Interviewer: The target is a HIRAN domain-containing protein from Methanobrevibacter, possibly just one domain of it, and the binder is an antibody Fv, numbered sequentially along each chain.

Target: MVDFSEMFITVNGTSFFHGVKPFQIGSILKLVKDPENLHDGEAIKVLMRYAGQVGFVANSPKTVAKGAMSAGRIYDKIMNPDYAKVRFIFKDSIIAQVLSHDELEQEKSDENSDVNKI

Starting Fv: VH: EVQLVESGGGLVQPGGSLRLSCAASGFTFSNYFMNWVRQAPGKGLEWVSYILPLNFMIYYADSVKGRFTISRDNAKNSLYLQMNSLRAEDTAVYYCARILGGIGVQIIDSSFAYWGQGTLVTVSS VL: DIVMTQSPLSLPVTPGEPASISCRSSQSVLSSFGLTYLDWYLQKPGQSPQLLIYLASNRASGVPDRFSGSGSGTDFTLKISRVEAEDVGVYYCMQDRDDYTFGQGTRLEIK

Computed backbone of the complex, before any changes:
Amino acid sequence: MVDFSEMFITVNGTSFFHGVKPFQIGSILKLVKDPENLHDGEAIKVLMRYAGQVGFVANSPKTVAKGAMSAGRIYDKIMNPDYAKVRFIFKDSIIAQVLSHDELEQEKSDENSDVNKI
Amino acid sequence: EVQLVESGGGLVQPGGSLRLSCAASGFTFSNYFMNWVRQAPGKGLEWVSYILPLNFMIYYADSVKGRFTISRDNAKNSLYLQMNSLRAEDTAVYYCARILGGIGVQIIDSSFAYWGQGTLVTVSS
Amino acid sequence: DIVMTQSPLSLPVTPGEPASISCRSSQSVLSSFGLTYLDWYLQKPGQSPQLLIYLASNRASGVPDRFSGSGSGTDFTLKISRVEAEDVGVYYCMQDRDDYTFGQGTRLEIK
Repeated sequence: MVDFSEMFITVNGTSFFHGVKPFQIGSILKLVKDPENLHDGEAIKVLMRYAGQVGFVANSPKTVAKGAMSAGRIYDKIMNPDYAKVRFIFKDSIIAQVLSHDELEQEKSDENSDVNKI
Repeated sequence: EVQLVESGGGLVQPGGSLRLSCAASGFTFSNYFMNWVRQAPGKGLEWVSYILPLNFMIYYADSVKGRFTISRDNAKNSLYLQMNSLRAEDTAVYYCARILGGIGVQIIDSSFAYWGQGTLVTVSS
Repeated sequence: DIVMTQSPLSLPVTPGEPASISCRSSQSVLSSFGLTYLDWYLQKPGQSPQLLIYLASNRASGVPDRFSGSGSGTDFTLKISRVEAEDVGVYYCMQDRDDYTFGQGTRLEIK
């Protein structure tokens, strides 16, 4: 059995950047910790190839999709930077899975993966 | 052919517990969000809970939070609803429902495309 | 919470005649992705509900083309161009943009 990461996150704040249009199933997201953020010490920026920052990892009960993990819950569990893949869009929520070490190595082996290009 | 078959309904006293099951077949169970929807006798439909293909993205209607627990076993193609602290207003036919869209489509359509036959839960003294 | 209000609640019809059921939502059901999360369901006597229309206007598989859905924003309509005896039952609208909420139902009966 292949071990998959159980860290699912929600991307929010998209209206302050490019809206929801950049996000597709399978999109690779770069997660960058933002410790200098004046509004949230647990802020994690979300970046995409060509678009730059596209949002944040949600960190509020009002914005985290039910059952997903908040930025605060994953902050000390991810690398800086780390990567996630959009797995599904459900209602208005963009849900991504933080890649496990094995999944990340698998993505890196594909020269065309955005993991190698963000 | 998609099939959903609920079981476990029955008569229970207020404050009691009951566990519902839904056996699924005819589709890749692990690819779909699953739902419980209920209908009180002579009344309309009320959504109860959903669970994603993994047991950790779970949501409940406010009327059942803290009393009901949804779960699934993908190896057995089965969905469950553990109902505790039952009340008279929980009396209903409980339906298992699968959504239209599965994992792998661009935007998952959450319409209830497939329904089981329902199982009746009666909470009465 | 998005409240769904149907009218009429009771709809007697003569076979062969058209029928129309209205549904209003308390808030827009249009998503950020441009999809209108409004469904119609039919529950025939003694049966489980069945999906008729999803995303406001798309017929579910196997649903006859005499059924059509329309509307946008907060106002939606289900139309049956020629009612048949098999169309008897309770019709529910539902929004699935924010959780799930059903309308109170419209009972369609043959006169």

Where is the site?

Designer: It centers on the target's strand residues Phe88, Ile89 and Phe90, followed by Lys91 and Asp92 in a loop. Phe4, Phe8, Val20 and the Lys66 to Ala68 stretch surround them. All structures and binding effects here are computed, not measured.

Interviewer: Does VL S32K, in CDR-L1, weaken binding?

Designer: No, it is predicted to strengthen it. Ser32 hydrogen-bonds through its backbone to the target's Asp92. Lysine keeps that bond and adds packing against Val20 and Asp92, and its positive charge may suit the acidic neighbor. This mutant becomes the incumbent.

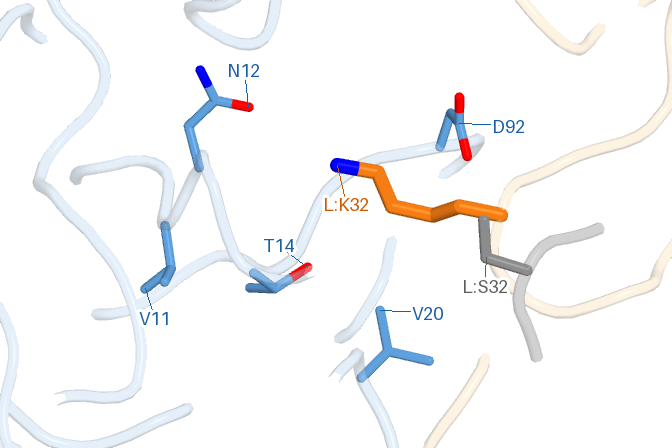
VL S32K near the target's Val20 and Asp92, with the old side chain gray, the new one orange and target residues blue. Here and below, any dashes link polar atoms that lie close in one sampled model; the description keeps to bonds found in a majority of the models.

Interviewer: Rate VH F56S, in CDR-H2, as positive, negative or null for affinity.

Designer: Null, most likely. Phe56 rests against the target's Glu6 and Phe8, while serine touches only Phe8. The ring seems to contribute little here, and the incumbent stays.

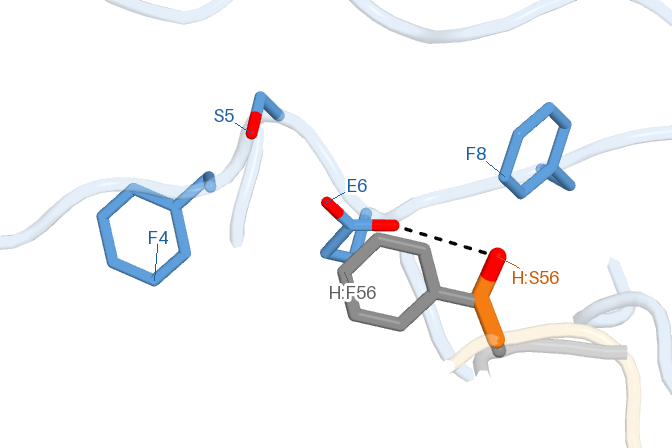
VH F56S with the target's Phe4, Glu6 and Phe8.

Interviewer: Can VH P53S+L54P, also in CDR-H2, be regarded as beneficial?

Designer: Yes, the prediction is favorable. Pro53 has no lasting target contact, whereas Ser53 hydrogen-bonds to Glu6. Position 54 gives up its contact with the target's Phe4, and VH Met57 gains a backbone bond to Gly67. Moving the rigid proline may reshape the loop, but neither substitution can be credited alone. Both carry forward.

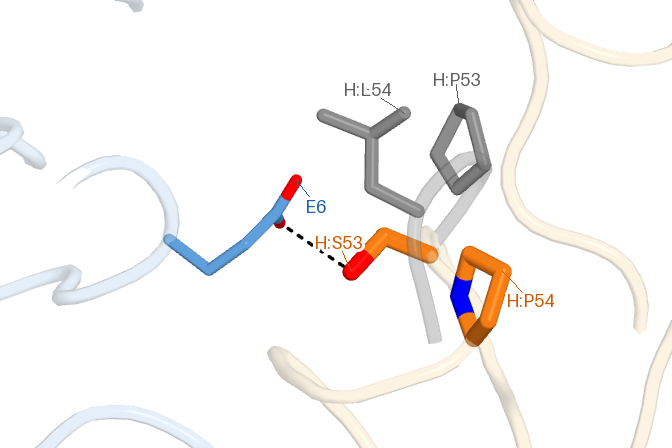
VH P53S+L54P near the target's Glu6, with the old binder laid onto the new pose.

Interviewer: Is VL D96S, in CDR-L3, tolerated without loss of affinity?

Designer: No, predicted affinity falls, so Asp96 stays. Both residues make a backbone hydrogen bond to the target's Lys91, so that bond doesn't explain it. Aspartate's negative charge may complement the lysine. Farther off, VH Phe33 also loses the target's Phe88.

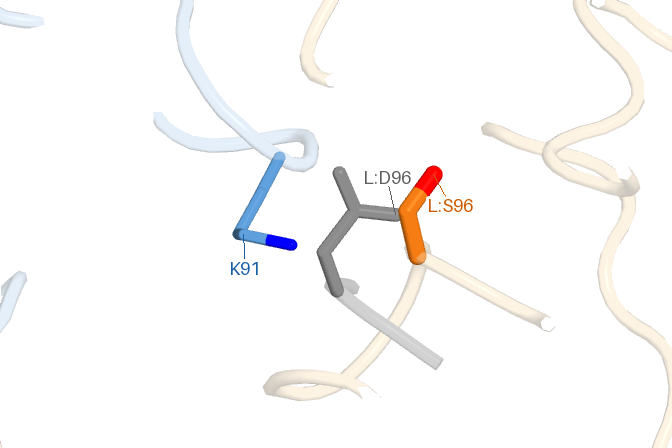
VL D96S beside the target's Lys91.

Interviewer: Would VH F56Y make the binder better?

Designer: Probably not; modelled binding looks unchanged. The incumbent's Phe56 lies against the target's Glu6, Met7 and Phe8. Tyrosine keeps Glu6 and Phe8, and its hydroxyl finds no hydrogen-bond partner on the target. Phenylalanine remains.

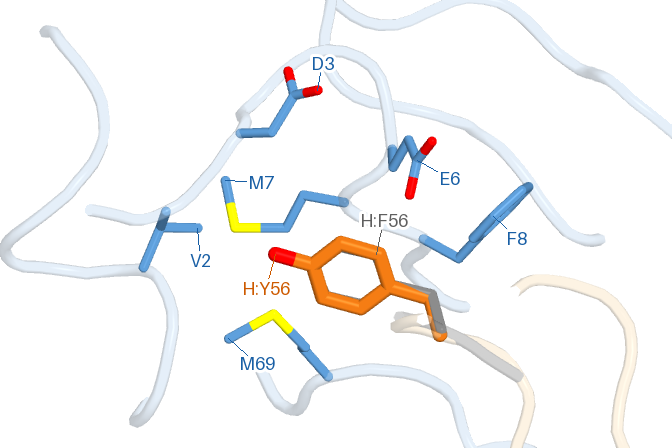
VH F56Y with the target's Glu6, Met7 and Phe8.

Interviewer: Does VH F56L weaken binding?

Designer: No, computed binding strengthens. Leucine leaves the target's Glu6 and Met7, keeps Phe8, and reaches Phe4, Gly67, Ala68 and Phe88. VH Leu52 and Ser53 pick up Phe4 too. A branched aliphatic side chain plausibly fits this hydrophobic patch, which serine is too small to fill and the rings may be the wrong shape for. Leu56 joins the incumbent.

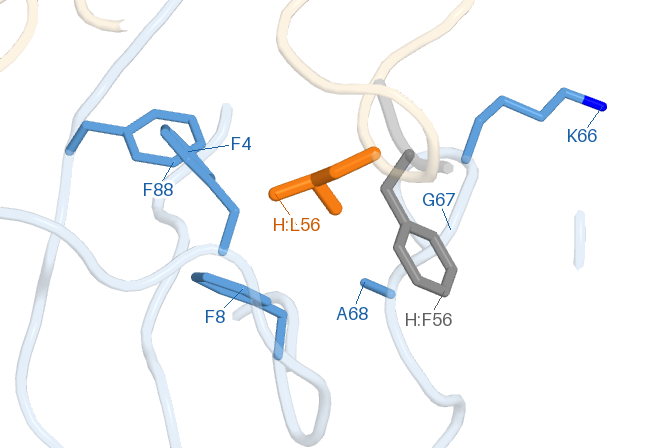
VH F56L among the target's Phe4, Phe8, Gly67, Ala68 and Phe88, with the old binder laid onto the new pose.

Interviewer: How would you rate VH Q106W, in CDR-H3: positive, negative or null?

Designer: Negative, most likely, so it is dropped. Gln106 touches the target's Gln24 and hydrogen-bonds to the Ile25 backbone. Tryptophan loses that bond, spreads over Phe23 to Ile25, Val86, Phe88 and Ile89, and bonds backbone to backbone with Ile89. Meanwhile VH Leu56 loses Gly67, Ala68 and Phe88, so the broader contact may come at the expense of the fit elsewhere.

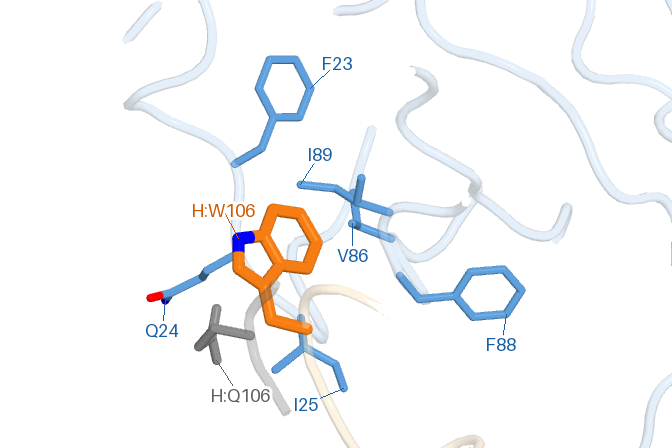
VH Q106W with the target's Phe23, Gln24, Ile25, Val86, Phe88 and Ile89.

Interviewer: Is VH Q106H beneficial for engaging the target?

Designer: No, it is predicted to be inconsequential, and glutamine stays. Histidine keeps the contact with the target's Gln24 but lacks the Ile25 hydrogen bond. That bond therefore seems dispensable, and its loss is unlikely to explain the tryptophan result.

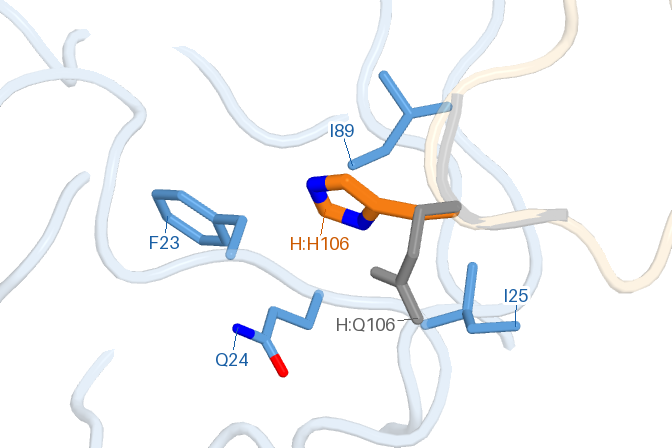
VH Q106H near the target's Gln24 and Ile25.

Interviewer: Is VH L52G with VL R97N+Y100I tolerated?

Designer: No, predicted affinity drops sharply, and the mutant is discarded. In the incumbent, Leu52 of CDR-H2 sits against the target's Phe4 and Phe88. In CDR-L3, Arg97 grazes Lys91 and Asp92, and Tyr100 leans on Lys91. The mutant has no reliable modelled placement, so its contacts are unknown. Removing a hydrophobic side chain, a charge and a ring together could undermine both flanks of the site.

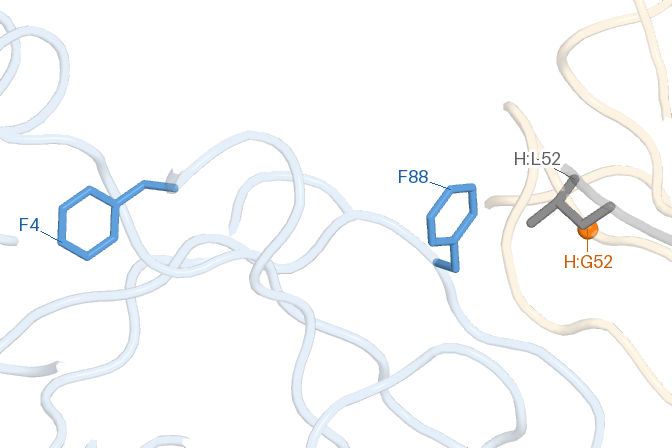
VH L52G with the target's Phe4 and Phe88.

Interviewer: Would VH Y50F, in CDR-H2, improve the binder?

Designer: Probably not; predicted binding looks worse. Tyr50 contacts the target's Phe90 and Lys91, but phenylalanine keeps only Phe90. VL Tyr100 also loses Lys91, and VH Ile103 loses Val2 and Phe88. The hydroxyl may help seat this polar edge of the interface, and tyrosine is retained.

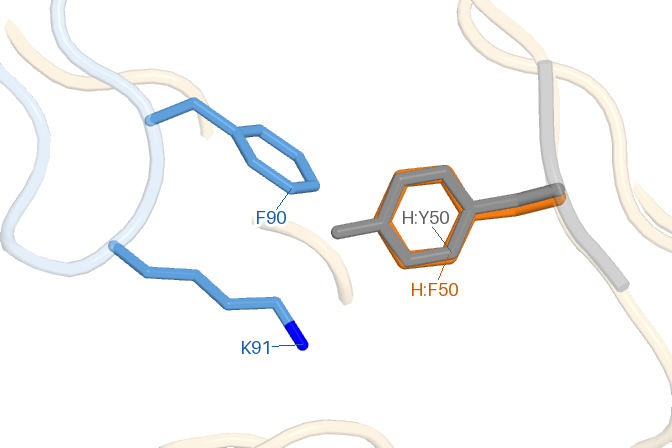
VH Y50F beside the target's Phe90 and Lys91.

Interviewer: Does VH Q106V weaken binding?

Designer: Yes, in the prediction it does, so the incumbent holds. Valine keeps the target's Gln24 and trades the Ile25 hydrogen bond for packing on Ile25 and Ile89, plus a backbone bond to Ile89. As with tryptophan, VH Leu56 loses Phe88. Hydrophobic residues here may draw the loop toward Ile89 unhelpfully, which histidine appears not to do.

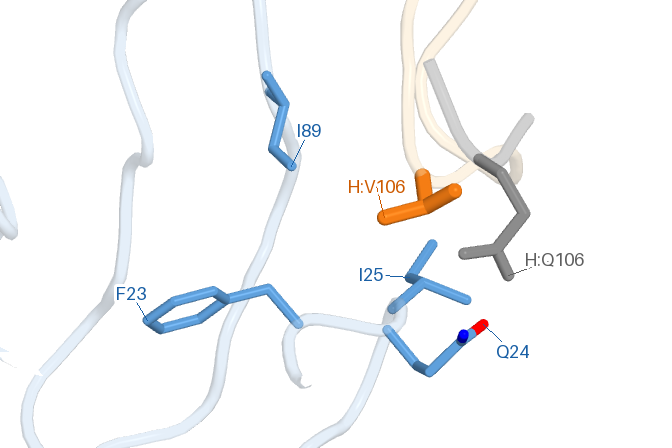
VH Q106V with the target's Gln24, Ile25 and Ile89.

Interviewer: Rate VH N55L+S110Y as positive, negative or null.

Designer: Strongly negative, most likely, and neither is kept. Position 55, in CDR-H2, hardly meets the target with either residue. In CDR-H3, Ser110 touches the target's Phe90; tyrosine keeps that and adds hydrogen bonding to the Ile89 and Phe90 backbone. But VH Ile107 loses Ile89, and VH Ile108 loses both Phe90 and its backbone bond to Ile89. The large ring may pry the loop off the strand, though it isn't tested alone.

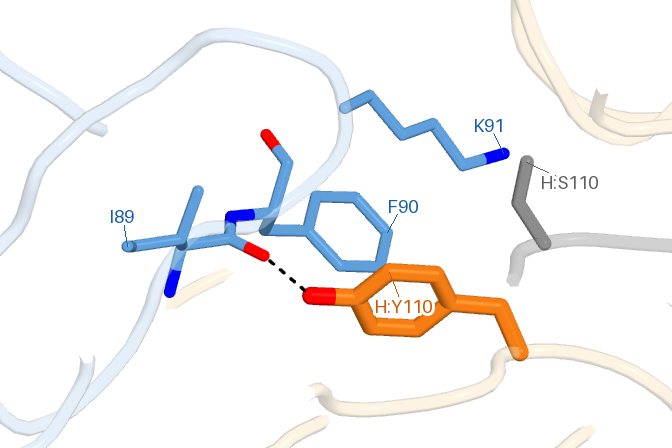
VH S110Y with the target's Ile89, Phe90 and Lys91.

Interviewer: Can VL F33I, in CDR-L1, be considered beneficial?

Designer: No, it is predicted to be detrimental. Phe33 spans the target's Val20, Ile89, Asp92 and Ile94, while isoleucine reaches only Val20, which VL Lys32 now loses. This patch seems to need the ring's breadth as well as its hydrophobicity, so Phe33 stays.

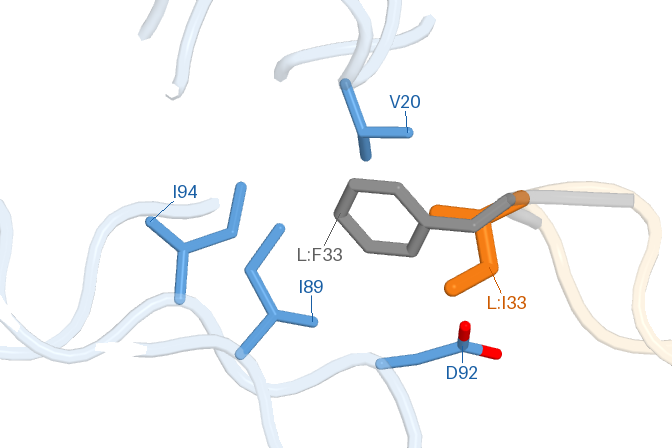
VL F33I among the target's Val20, Ile89, Asp92 and Ile94.

Interviewer: Is VH S30T+I99V+I108V tolerated without loss of affinity?

Designer: Yes, and predicted affinity even improves. Position 30, in CDR-H1, only brushes the target's Phe4 either way. In CDR-H3, Val99 gives up a faint contact with Phe90, and Val108 releases Phe88 while keeping Phe90 and the Ile89 backbone bond. VH Met57 gains Phe90 and loses Ile95. Smaller side chains may ease crowding, but the contacts don't clearly explain the gain or single out a substitution. All three enter the incumbent.

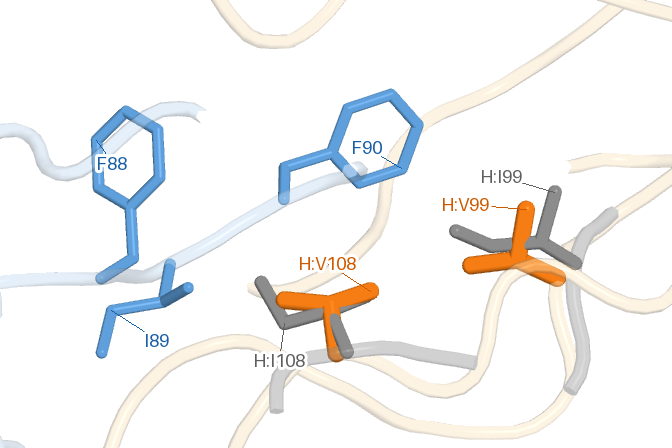
VH I99V+I108V with the target's Phe88, Ile89 and Phe90.

Interviewer: Would VH Y59V+I107Y+S110V make the binder better?

Designer: Probably not; modelled binding looks far worse, and they are set aside. In CDR-H2, Val59 still touches the target's Lys66 but lacks tyrosine's hydrogen bond to its backbone. In CDR-H3, position 107 stays against Ile89, and Val110 adds Lys91 to serine's Phe90 contact. The lost bond or extra bulk along the strand could be responsible.

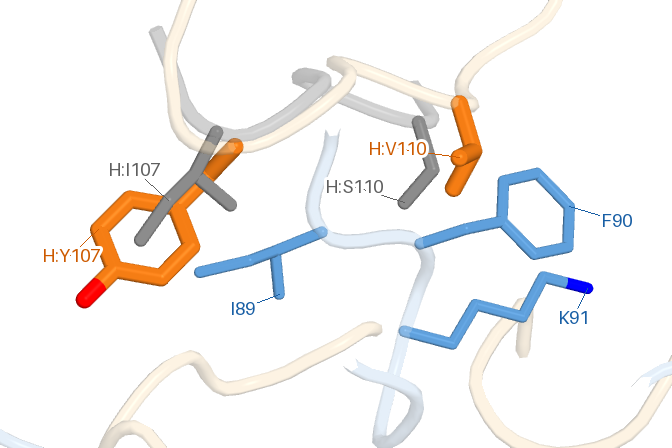
VH I107Y+S110V with the target's Ile89, Phe90 and Lys91.

Interviewer: Does VH T30Y+I103F+I107E weaken binding?

Designer: Yes, predicted binding is much weaker, so the incumbent stands. Thr30, in CDR-H1, just skims the target's Phe4. In CDR-H3, Ile103 nestles against Val2, Phe4 and Phe88, and Ile107 against Ile89. No trustworthy arrangement emerges for the mutant. Burying glutamate against Ile89 could be costly, and the rings might crowd, but these effects can't be separated.

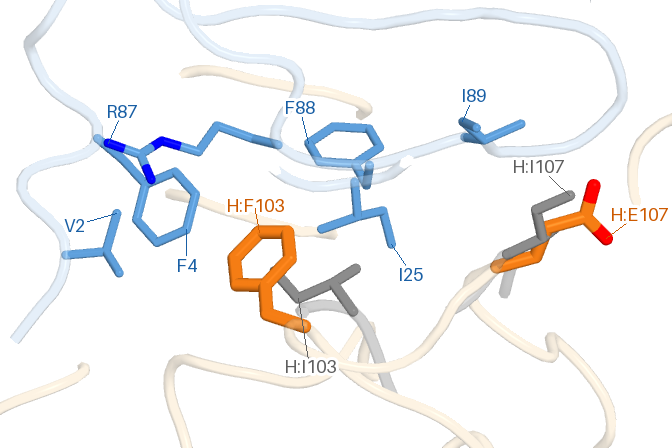
VH I103F+I107E with the target's Val2, Phe4, Phe88 and Ile89.

Interviewer: Which design is best overall?

Designer: The one with VH S30T+P53S+L54P+F56L+I99V+I108V and VL S32K. It is predicted to bind far better than the start, with a confidently modelled interface.

Final Fv: VH: EVQLVESGGGLVQPGGSLRLSCAASGFTFTNYFMNWVRQAPGKGLEWVSYILSPNLMIYYADSVKGRFTISRDNAKNSLYLQMNSLRAEDTAVYYCARVLGGIGVQIVDSSFAYWGQGTLVTVSS VL: DIVMTQSPLSLPVTPGEPASISCRSSQSVLSKFGLTYLDWYLQKPGQSPQLLIYLASNRASGVPDRFSGSGSGTDFTLKISRVEAEDVGVYYCMQDRDDYTFGQGTRLEIK

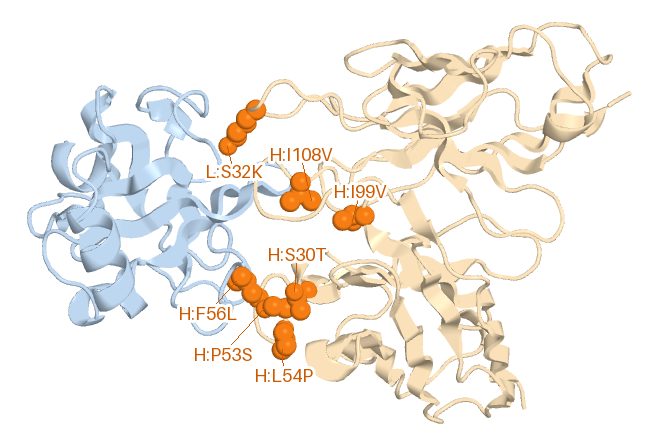
The whole final complex, target pale blue and binder pale orange, with side chains that differ from the start as orange spheres.

Interviewer: What does this target want from a binder?

Designer: The predictions favor close hydrophobic packing around its Phe4, Phe88 and Phe90, supplied by VH Phe33, Tyr50, Leu52, Leu56, Met57 and Ile103, with leucine preferred over a ring at 56. Along the strand they favor aliphatic VH Ile107 and Val108, the latter backbone-bonded to the target's Ile89, and a small VH Ser110. VH Tyr59 holds the target's Lys66.

In VL, they favor aromatic Phe33 over the target's Val20 and Ile94, Asp96 and Tyr100 beside its Lys91, and Lys32 and Arg97 beside its Asp92, where the arginine forms a salt bridge.

They argue against hydrophobic residues at VH 106, removing the VH Tyr50 hydroxyl or the VL Asp96 charge, and shrinking VL Phe33. Bulk or charge at VH 107 and 110 also looks risky, though that evidence comes only from combined substitutions.